Biochemist: How does a nanobody grip a patch of mostly nonpolar side chains with charges around its edge? The target is a sugar phosphate isomerase/epimerase from a Thermoplasmatota archaeon, possibly just one domain.

Target: MRLYVELYFSPSGKDPLEVVESLKEIGFEPVVGEYDFAQDYDTPSEYSKMVEELTRALRGTDTRFRLITRKD

Starting nanobody: QVQLVESGGGLVQPGRSLRLSCAASGYTISNKVVAWYRQAPGKQRELVASIFGDGSTKYADSVKGRFTISRDNGKNTVYLQMNSLKPEDTAVYYCNVVPPTYWGQGTQVTVSS

Predicted starting complex, target first:
């Protein structure tokens, strides 16, 4: 399973470069195409942890996001 | 292959203008955040200006009123118009696109009498 993230940055928010670095630090990889970042997972527990970490990293940054999951 | 190519740098006298270009290939930048960063010798890289997908802009305080960032979607290119240049603007200027993260090689701007 793969979790995809689409980000929407704000001029009043945190610097987009810093936000991107935060996503990389928690294991998201940049992707080219319809989405911006992705991370693989195998279990529902891994999924929940990834979403918690992502939400924490984006808290207070005024960055909106959309999550999409996709099978292999 | 994604490439960002900066151009328009050079040596100019204080008070003069330069226009930097960042041309993208292999990647459409119209919906992306495109930014100019600069780095002077011995200093940390700093944000100069950003243009967001909706066309809104952000500037460092040190360049407000003198620099203007703009985008030409038809040419897949972002510009930085730099007016009233000062010696303190001397740096290598880098183009950056987010997301994901792409960097150009940089173009030198030198402001000196």
């Amino acid at each position: 399973m793969r979790l995809y993230v689409e980000l929407y940055f704000s001029p009043s928010g945190k610097d987009p470069l810093e936000v991107v670095e935060s996503l990389k630090e928690i294991g998201f990889e940049p992707v080219v195409g319809e989405y911006d970042f992705a991370q693989d997972y195998d279990t529902p527990s891994e999924y929940s942890k990834m979403v918690e970490e992502l939400t924490r990293a984006l808290r207070g940054t005024d960055t909106r996001f959309r999550l999409i999951t996709r099978k292999d | 292959q994604v490439q960002l190519v900066e151009s328009g740098g050079g040596l100019v006298q204080p008070g003069r203008s330069l226009r930097l270009s960042c041309a993208a290939s292999g990647y459409t930048i119209s919906n992306k955040v495109v930014a100019w960063y600069r780095q002077a010798p011995g200093k940390q890289r700093e944000l100069v200006a950003s243009i967001f997908g909706d066309g809104s802009t952000k500037y460092a305080d040190s360049v407000k009123g003198r620099f203007t960032i703009s985008r030409d979607n038809g040419k897949n290119t972002v510009y930085l118009q730099m007016n009233s240049l000062k010696p303190e603007d001397t740096a290598v200027y880098y183009c950056n696109v987010v997301p994901p993260t792409y960097w150009g090689q940089g173009t030198q701007v030198t402001v000196s009498s």

Structural biologist: All structures and binding outcomes here come from computation, not measurement. Numbering is sequential along each chain. Initially, the binder's V33, F52, V98 and P99 surround target F9, its Y37 and W103 meet target L17, and its K32 forms a salt bridge with target D36.

Biochemist: Take these binder substitutions first: F to W at position 52, K to L at 58, V to K at 98 and T to S at 101.

Structural biologist: Predicted affinity falls steeply, and no reliable pose emerges. In CDR3, V98 lay against target F9, P16 and V20, where burying a charge is probably costly, though any of the four substitutions could contribute.

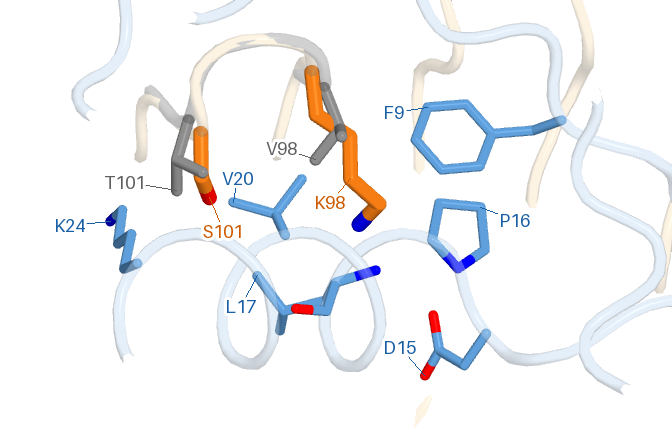
V to K at 98 and T to S at 101, overlaid on the earlier pose near target F9, P16 and V20, with old side chains gray, new ones orange and target residues blue. Here and below, any dashes link polar atoms that lie close in one sampled model; the text goes by what most predictions agree on, which may be fewer bonds.

Biochemist: What about F to V at position 52, V to A at 98 and P to I at 100?

Structural biologist: This scores below the starting design, again with an uncertain pose. Shrinking both 52 and 98 plausibly leaves target F9 and P16 poorly covered.

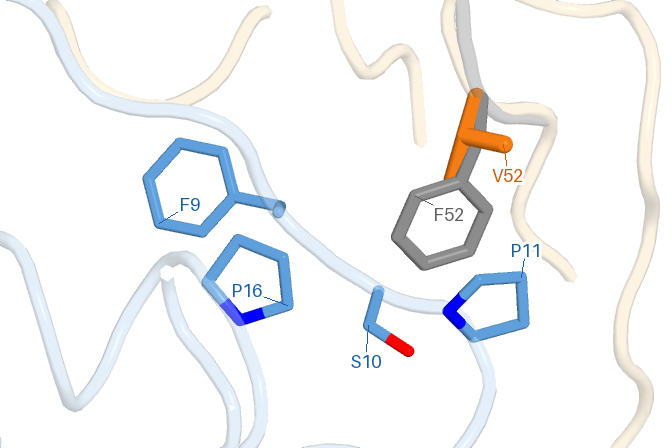
F to V at 52, overlaid on the earlier pose by target F9, S10, P11 and P16.

Biochemist: And V to Y at position 33 with F to Y at 52?

Structural biologist: Predicted affinity rises, making this the baseline. In CDR1, Y33 keeps valine's contacts with target F9 and P16. In CDR2, Y52 retains target F9, S10 and P11 but leaves P16. Aromatic faces suit proline rings, although no new contact explains the gain.

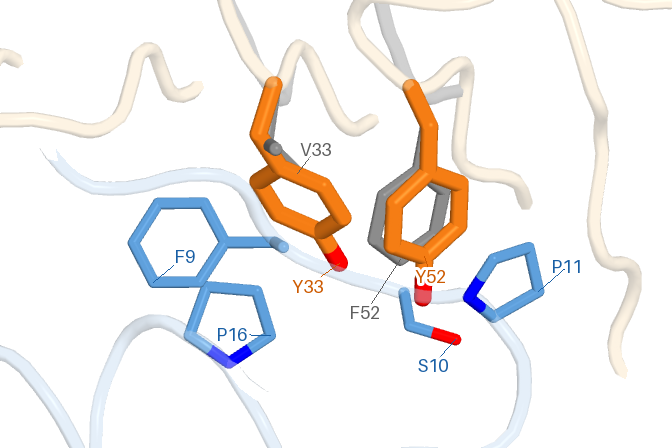
V to Y at 33 and F to Y at 52, beside target F9, S10, P11 and P16.

Biochemist: Next, G to F at position 26 and N to V at 96?

Structural biologist: The pair scores above the baseline and is kept. Position 26 still makes no lasting contact, and 96 still only grazes target L17. Valine may suit that leucine better than an amide does, but the contacts reveal little.

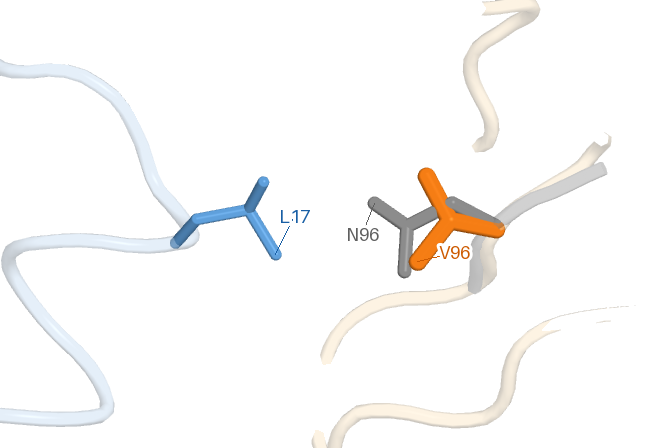
N to V at 96, near target L17.

Biochemist: Suppose we take Y to V at position 33, Y to F at 52 and P to F at 100.

Structural biologist: Predicted affinity rises, and all three carry forward. Positions 33 and 52 keep their partners. Where proline reached only target P30, F100 spans P30, V31 and V32. That broader nonpolar contact is a likely contributor, even as binder V98 loses target L17 and V20.

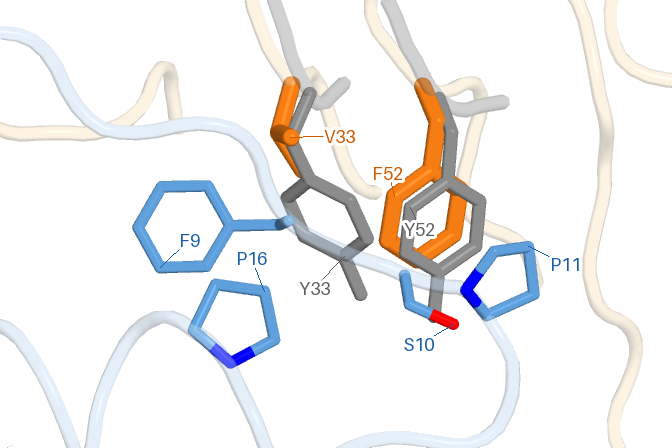
Y to V at 33 and Y to F at 52, against target F9, S10, P11 and P16.

Biochemist: How about S to Y at position 56 and F to W at 100?

Structural biologist: That scores far below the baseline. Y56 presses more closely on target P11, while W100 hydrogen-bonds to the backbone of target V31 and keeps V32 but loses P30. The larger ring may fit less well despite its new bond.

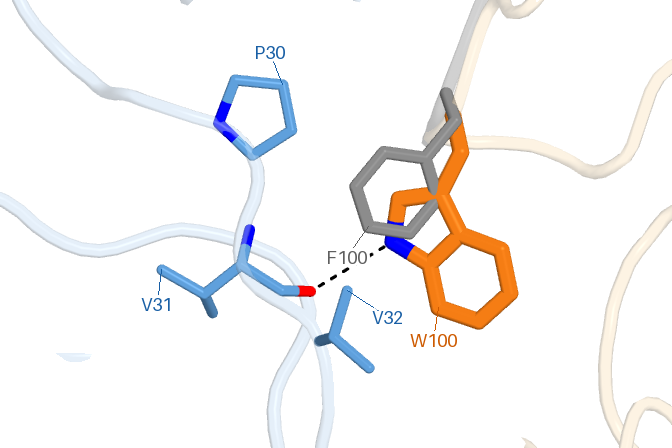
F to W at 100, with target P30, V31 and V32.

Biochemist: K to Y at position 58, with T to W at 101?

Structural biologist: Predicted affinity falls sharply. Y58 gives up lysine's hydrogen bond to the backbone of target P11. W101 covers target P16, L17 and V20, far more than threonine did, but binder V96 loses L17 and V98 loses P16, suggesting that it displaces its neighbors.

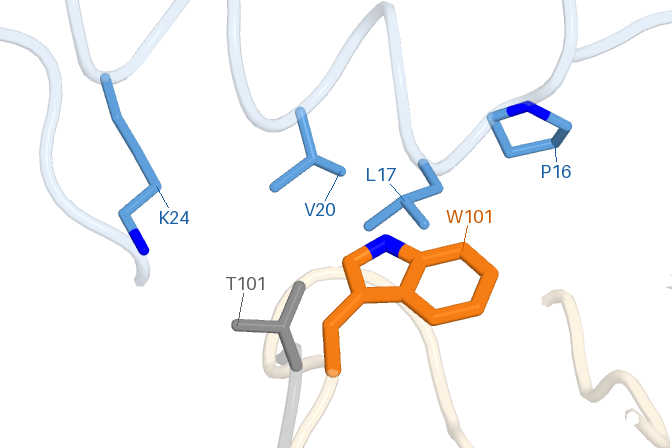
T to W at 101, near target P16, L17 and V20.

Biochemist: Consider V to Y at position 33, F to Y at 52, T to I at 57 and V to I at 96.

Structural biologist: This scores above the baseline and replaces it. Y33 keeps target P16 but leaves F9, Y52 and I96 retain their partners, and I57 loses a faint touch on target P11. Binder S56 now rests on P11, and V98 regains target V20. The tyrosine pair has featured in two gains, though neither ring is isolated.

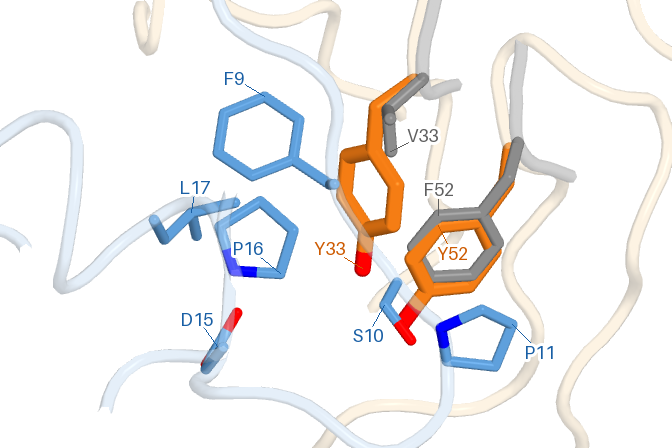
V to Y at 33 and F to Y at 52, alongside target F9, P11 and P16.

Biochemist: What happens with Y to R at position 52, K to R at 58, F to P at 100 and T to D at 101?

Structural biologist: Predicted affinity falls a long way. The pose shifts, R52 hydrogen-bonds to the target backbone, and D101 pairs with target K24. But P100 reaches only target P30, and binder K32 loses its salt bridge. The new polar bonds apparently cannot repay those losses.

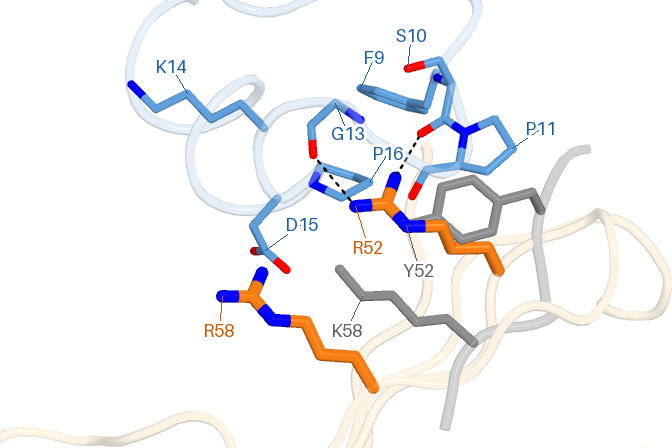
Y to R at 52 and K to R at 58, near target S10, P11, G13 and D15.

Biochemist: Y to F at position 52, V to L at 98 and T to F at 101?

Structural biologist: The variant scores below the baseline. F52 keeps the same contacts, L98 adds target L17, and F101 trades target V20 for L17. Crowding around that leucine is a possible cause.

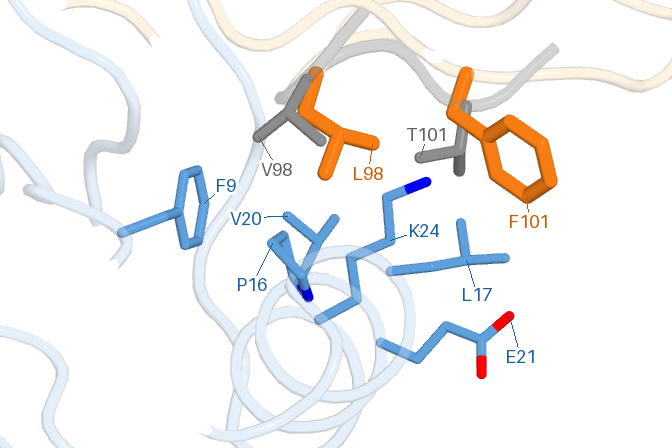
V to L at 98 and T to F at 101, by target P16, L17 and V20.

Biochemist: Now F to S at position 26, Y to F at 27, K to H at 32 and I to P at 96.

Structural biologist: There is a large fall in predicted affinity. F27 only brushes target V32, where tyrosine sat firmly, and H32, shorter than lysine and mostly neutral, loses the salt bridge to target D36. P96 still meets target L17 but might distort the binder's backbone.

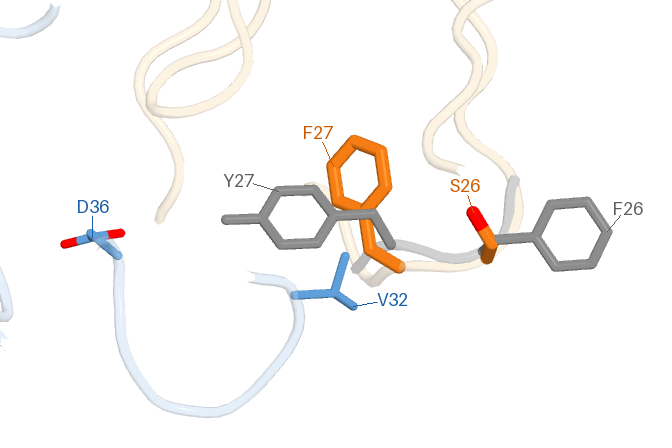
F to S at 26 and Y to F at 27, with target V32 and D36.

Biochemist: And Y to I at position 33 with F to G at 100?

Structural biologist: Those score far below the baseline. I33 keeps target P16 and adds F9, but glycine, lacking a side chain, gives up nearly all contact with target P30 through V32. That uncovered patch is the likelier problem.

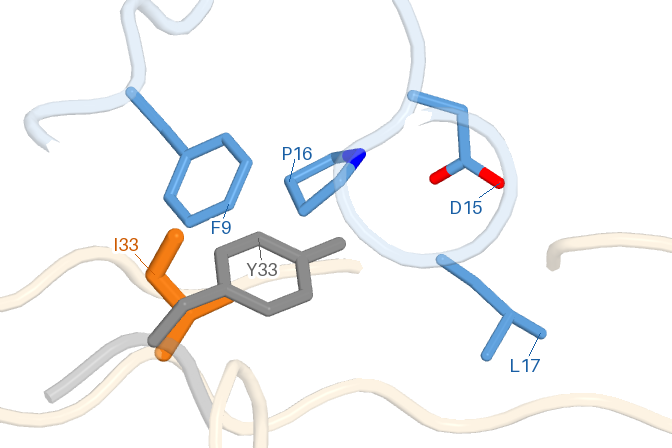
Y to I at 33, beside target F9 and P16.

Biochemist: What of Y to E at position 52, I to V at 96 and F to H at 100?

Structural biologist: Predicted affinity falls heavily, with no trustworthy pose. V96 appeared in earlier baselines, so suspicion rests on the polar replacements for rings that covered target F9 through P11 and P30 through V32.

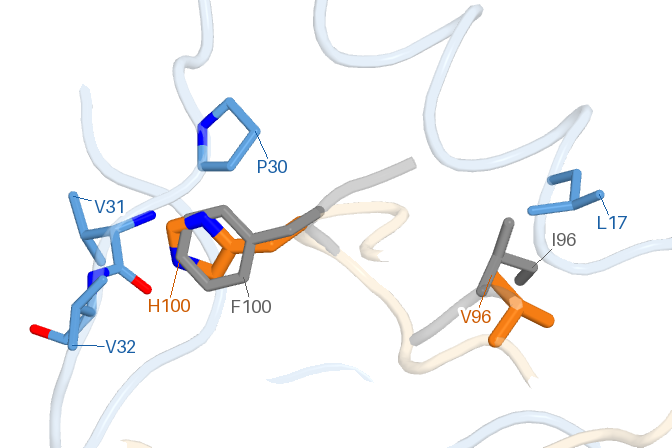
I to V at 96 and F to H at 100, with target L17, P30, V31 and V32.

Biochemist: Y to L at position 52 and P to Y at 99?

Structural biologist: The result scores far below the baseline. L52 keeps tyrosine's partners, while Y99 retains target D36 and F37 and exchanges P30 for F9. The contacts hardly explain so large a drop; proline's rigidity may help shape CDR3.

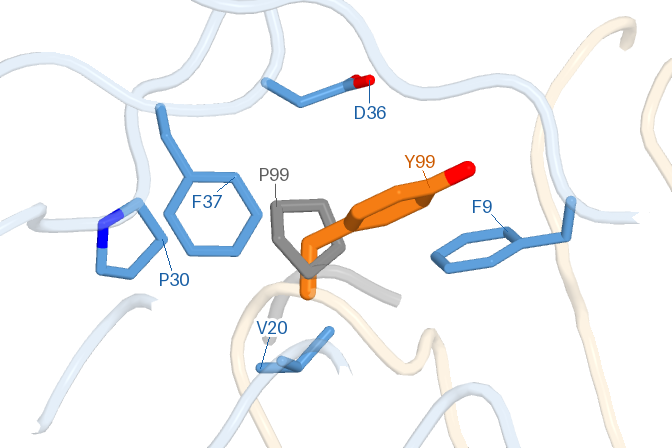
P to Y at 99, among target F9, P30, D36 and F37.

Biochemist: Then P to M at position 99 and F to L at 100?

Structural biologist: Predicted affinity falls markedly. M99 gains target F9 but loses P30 and F37, and L100 merely skims target P30 and V32. Both remain nonpolar, so shape seems to matter here.

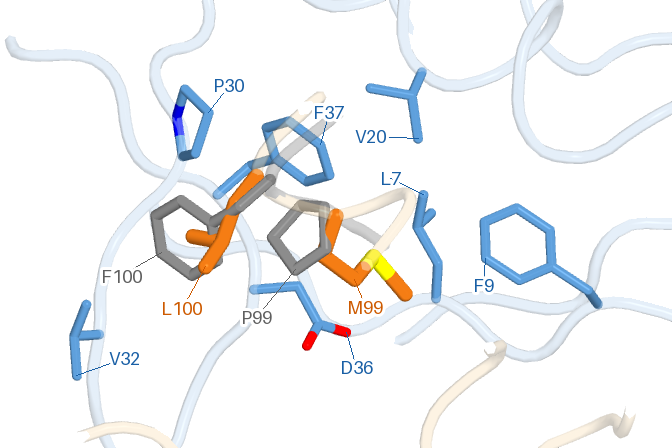
P to M at 99 and F to L at 100, near target F9, P30, V32 and F37.

Biochemist: How do Y to P at position 27, Y to E at 52 and F to L at 100 fare?

Structural biologist: They score far below the baseline. P27 and L100 make no sustained contact, and E52 keeps only target F9. Removing three aromatic rings probably strips too much packing from both loop patches.

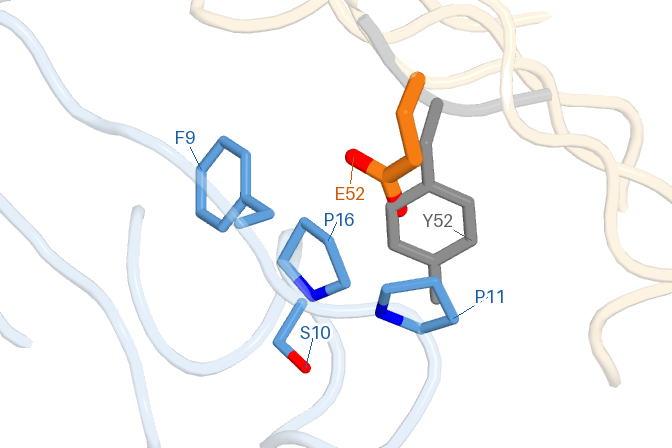
Y to E at 52, by target F9, S10, P11 and P16.

Biochemist: Take F to I at position 26, Y to S at 27, Y to N at 33 and I to L at 96.

Structural biologist: Predicted affinity falls substantially. L96 keeps target L17, but positions 26 and 27 leave target V32, and N33 trades target P16 for F9. Small polar groups presumably cover these nonpolar surfaces poorly.

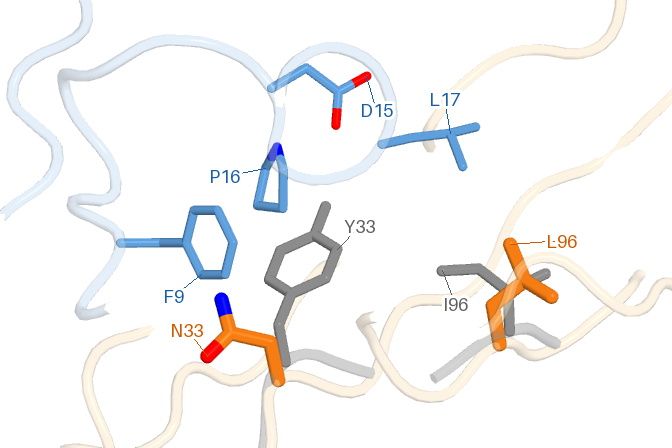
Y to N at 33 and I to L at 96, with target F9, P16 and L17.

Biochemist: And F to I at position 26 with K to N at 32?

Structural biologist: This scores below the baseline. I26 loses a faint contact with target V32, and neutral N32 loses the salt bridge with target D36, probably the greater cost.

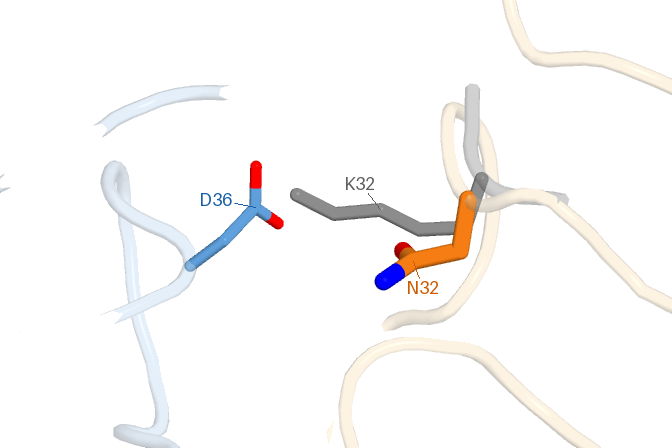
K to N at 32, near target D36.

Biochemist: Which design is best overall?

Structural biologist: The eighth variant, which adds F26, Y33, Y52, I57, I96 and F100 to the start. Its predicted affinity is far above the starting design's, and its interface is modelled with confidence.

Final nanobody: QVQLVESGGGLVQPGRSLRLSCAASFYTISNKYVAWYRQAPGKQRELVASIYGDGSIKYADSVKGRFTISRDNGKNTVYLQMNSLKPEDTAVYYCIVVPFTYWGQGTQVTVSS

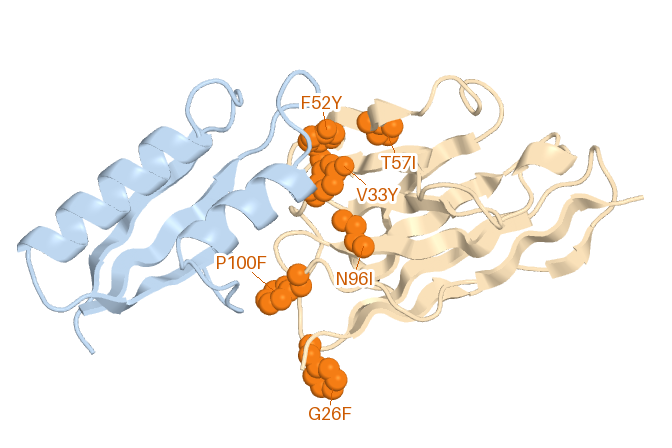
The final complex, target pale blue and binder pale orange, with side chains that differ from the start as orange spheres.

Biochemist: So what does this target want from a binder?

Structural biologist: The predictions favor aromatic rings on its loops: binder Y52 over target F9 through P11, F100 over P30 through V32, and Y27 against V32. At the helix, they favor binder Y33 on target P16, compact V98 between F9, P16 and V20, and I96 joining framework Y37 and W103 around L17. Binder P99 sits against target P30, D36 and F37, while K32 supplies the charge for D36.

They disfavor variants with charge at 52 or 98, bulky rings at 101, or replacements for K32, P99 or F100. Because substitutions always came in groups, each single-position preference remains an inference.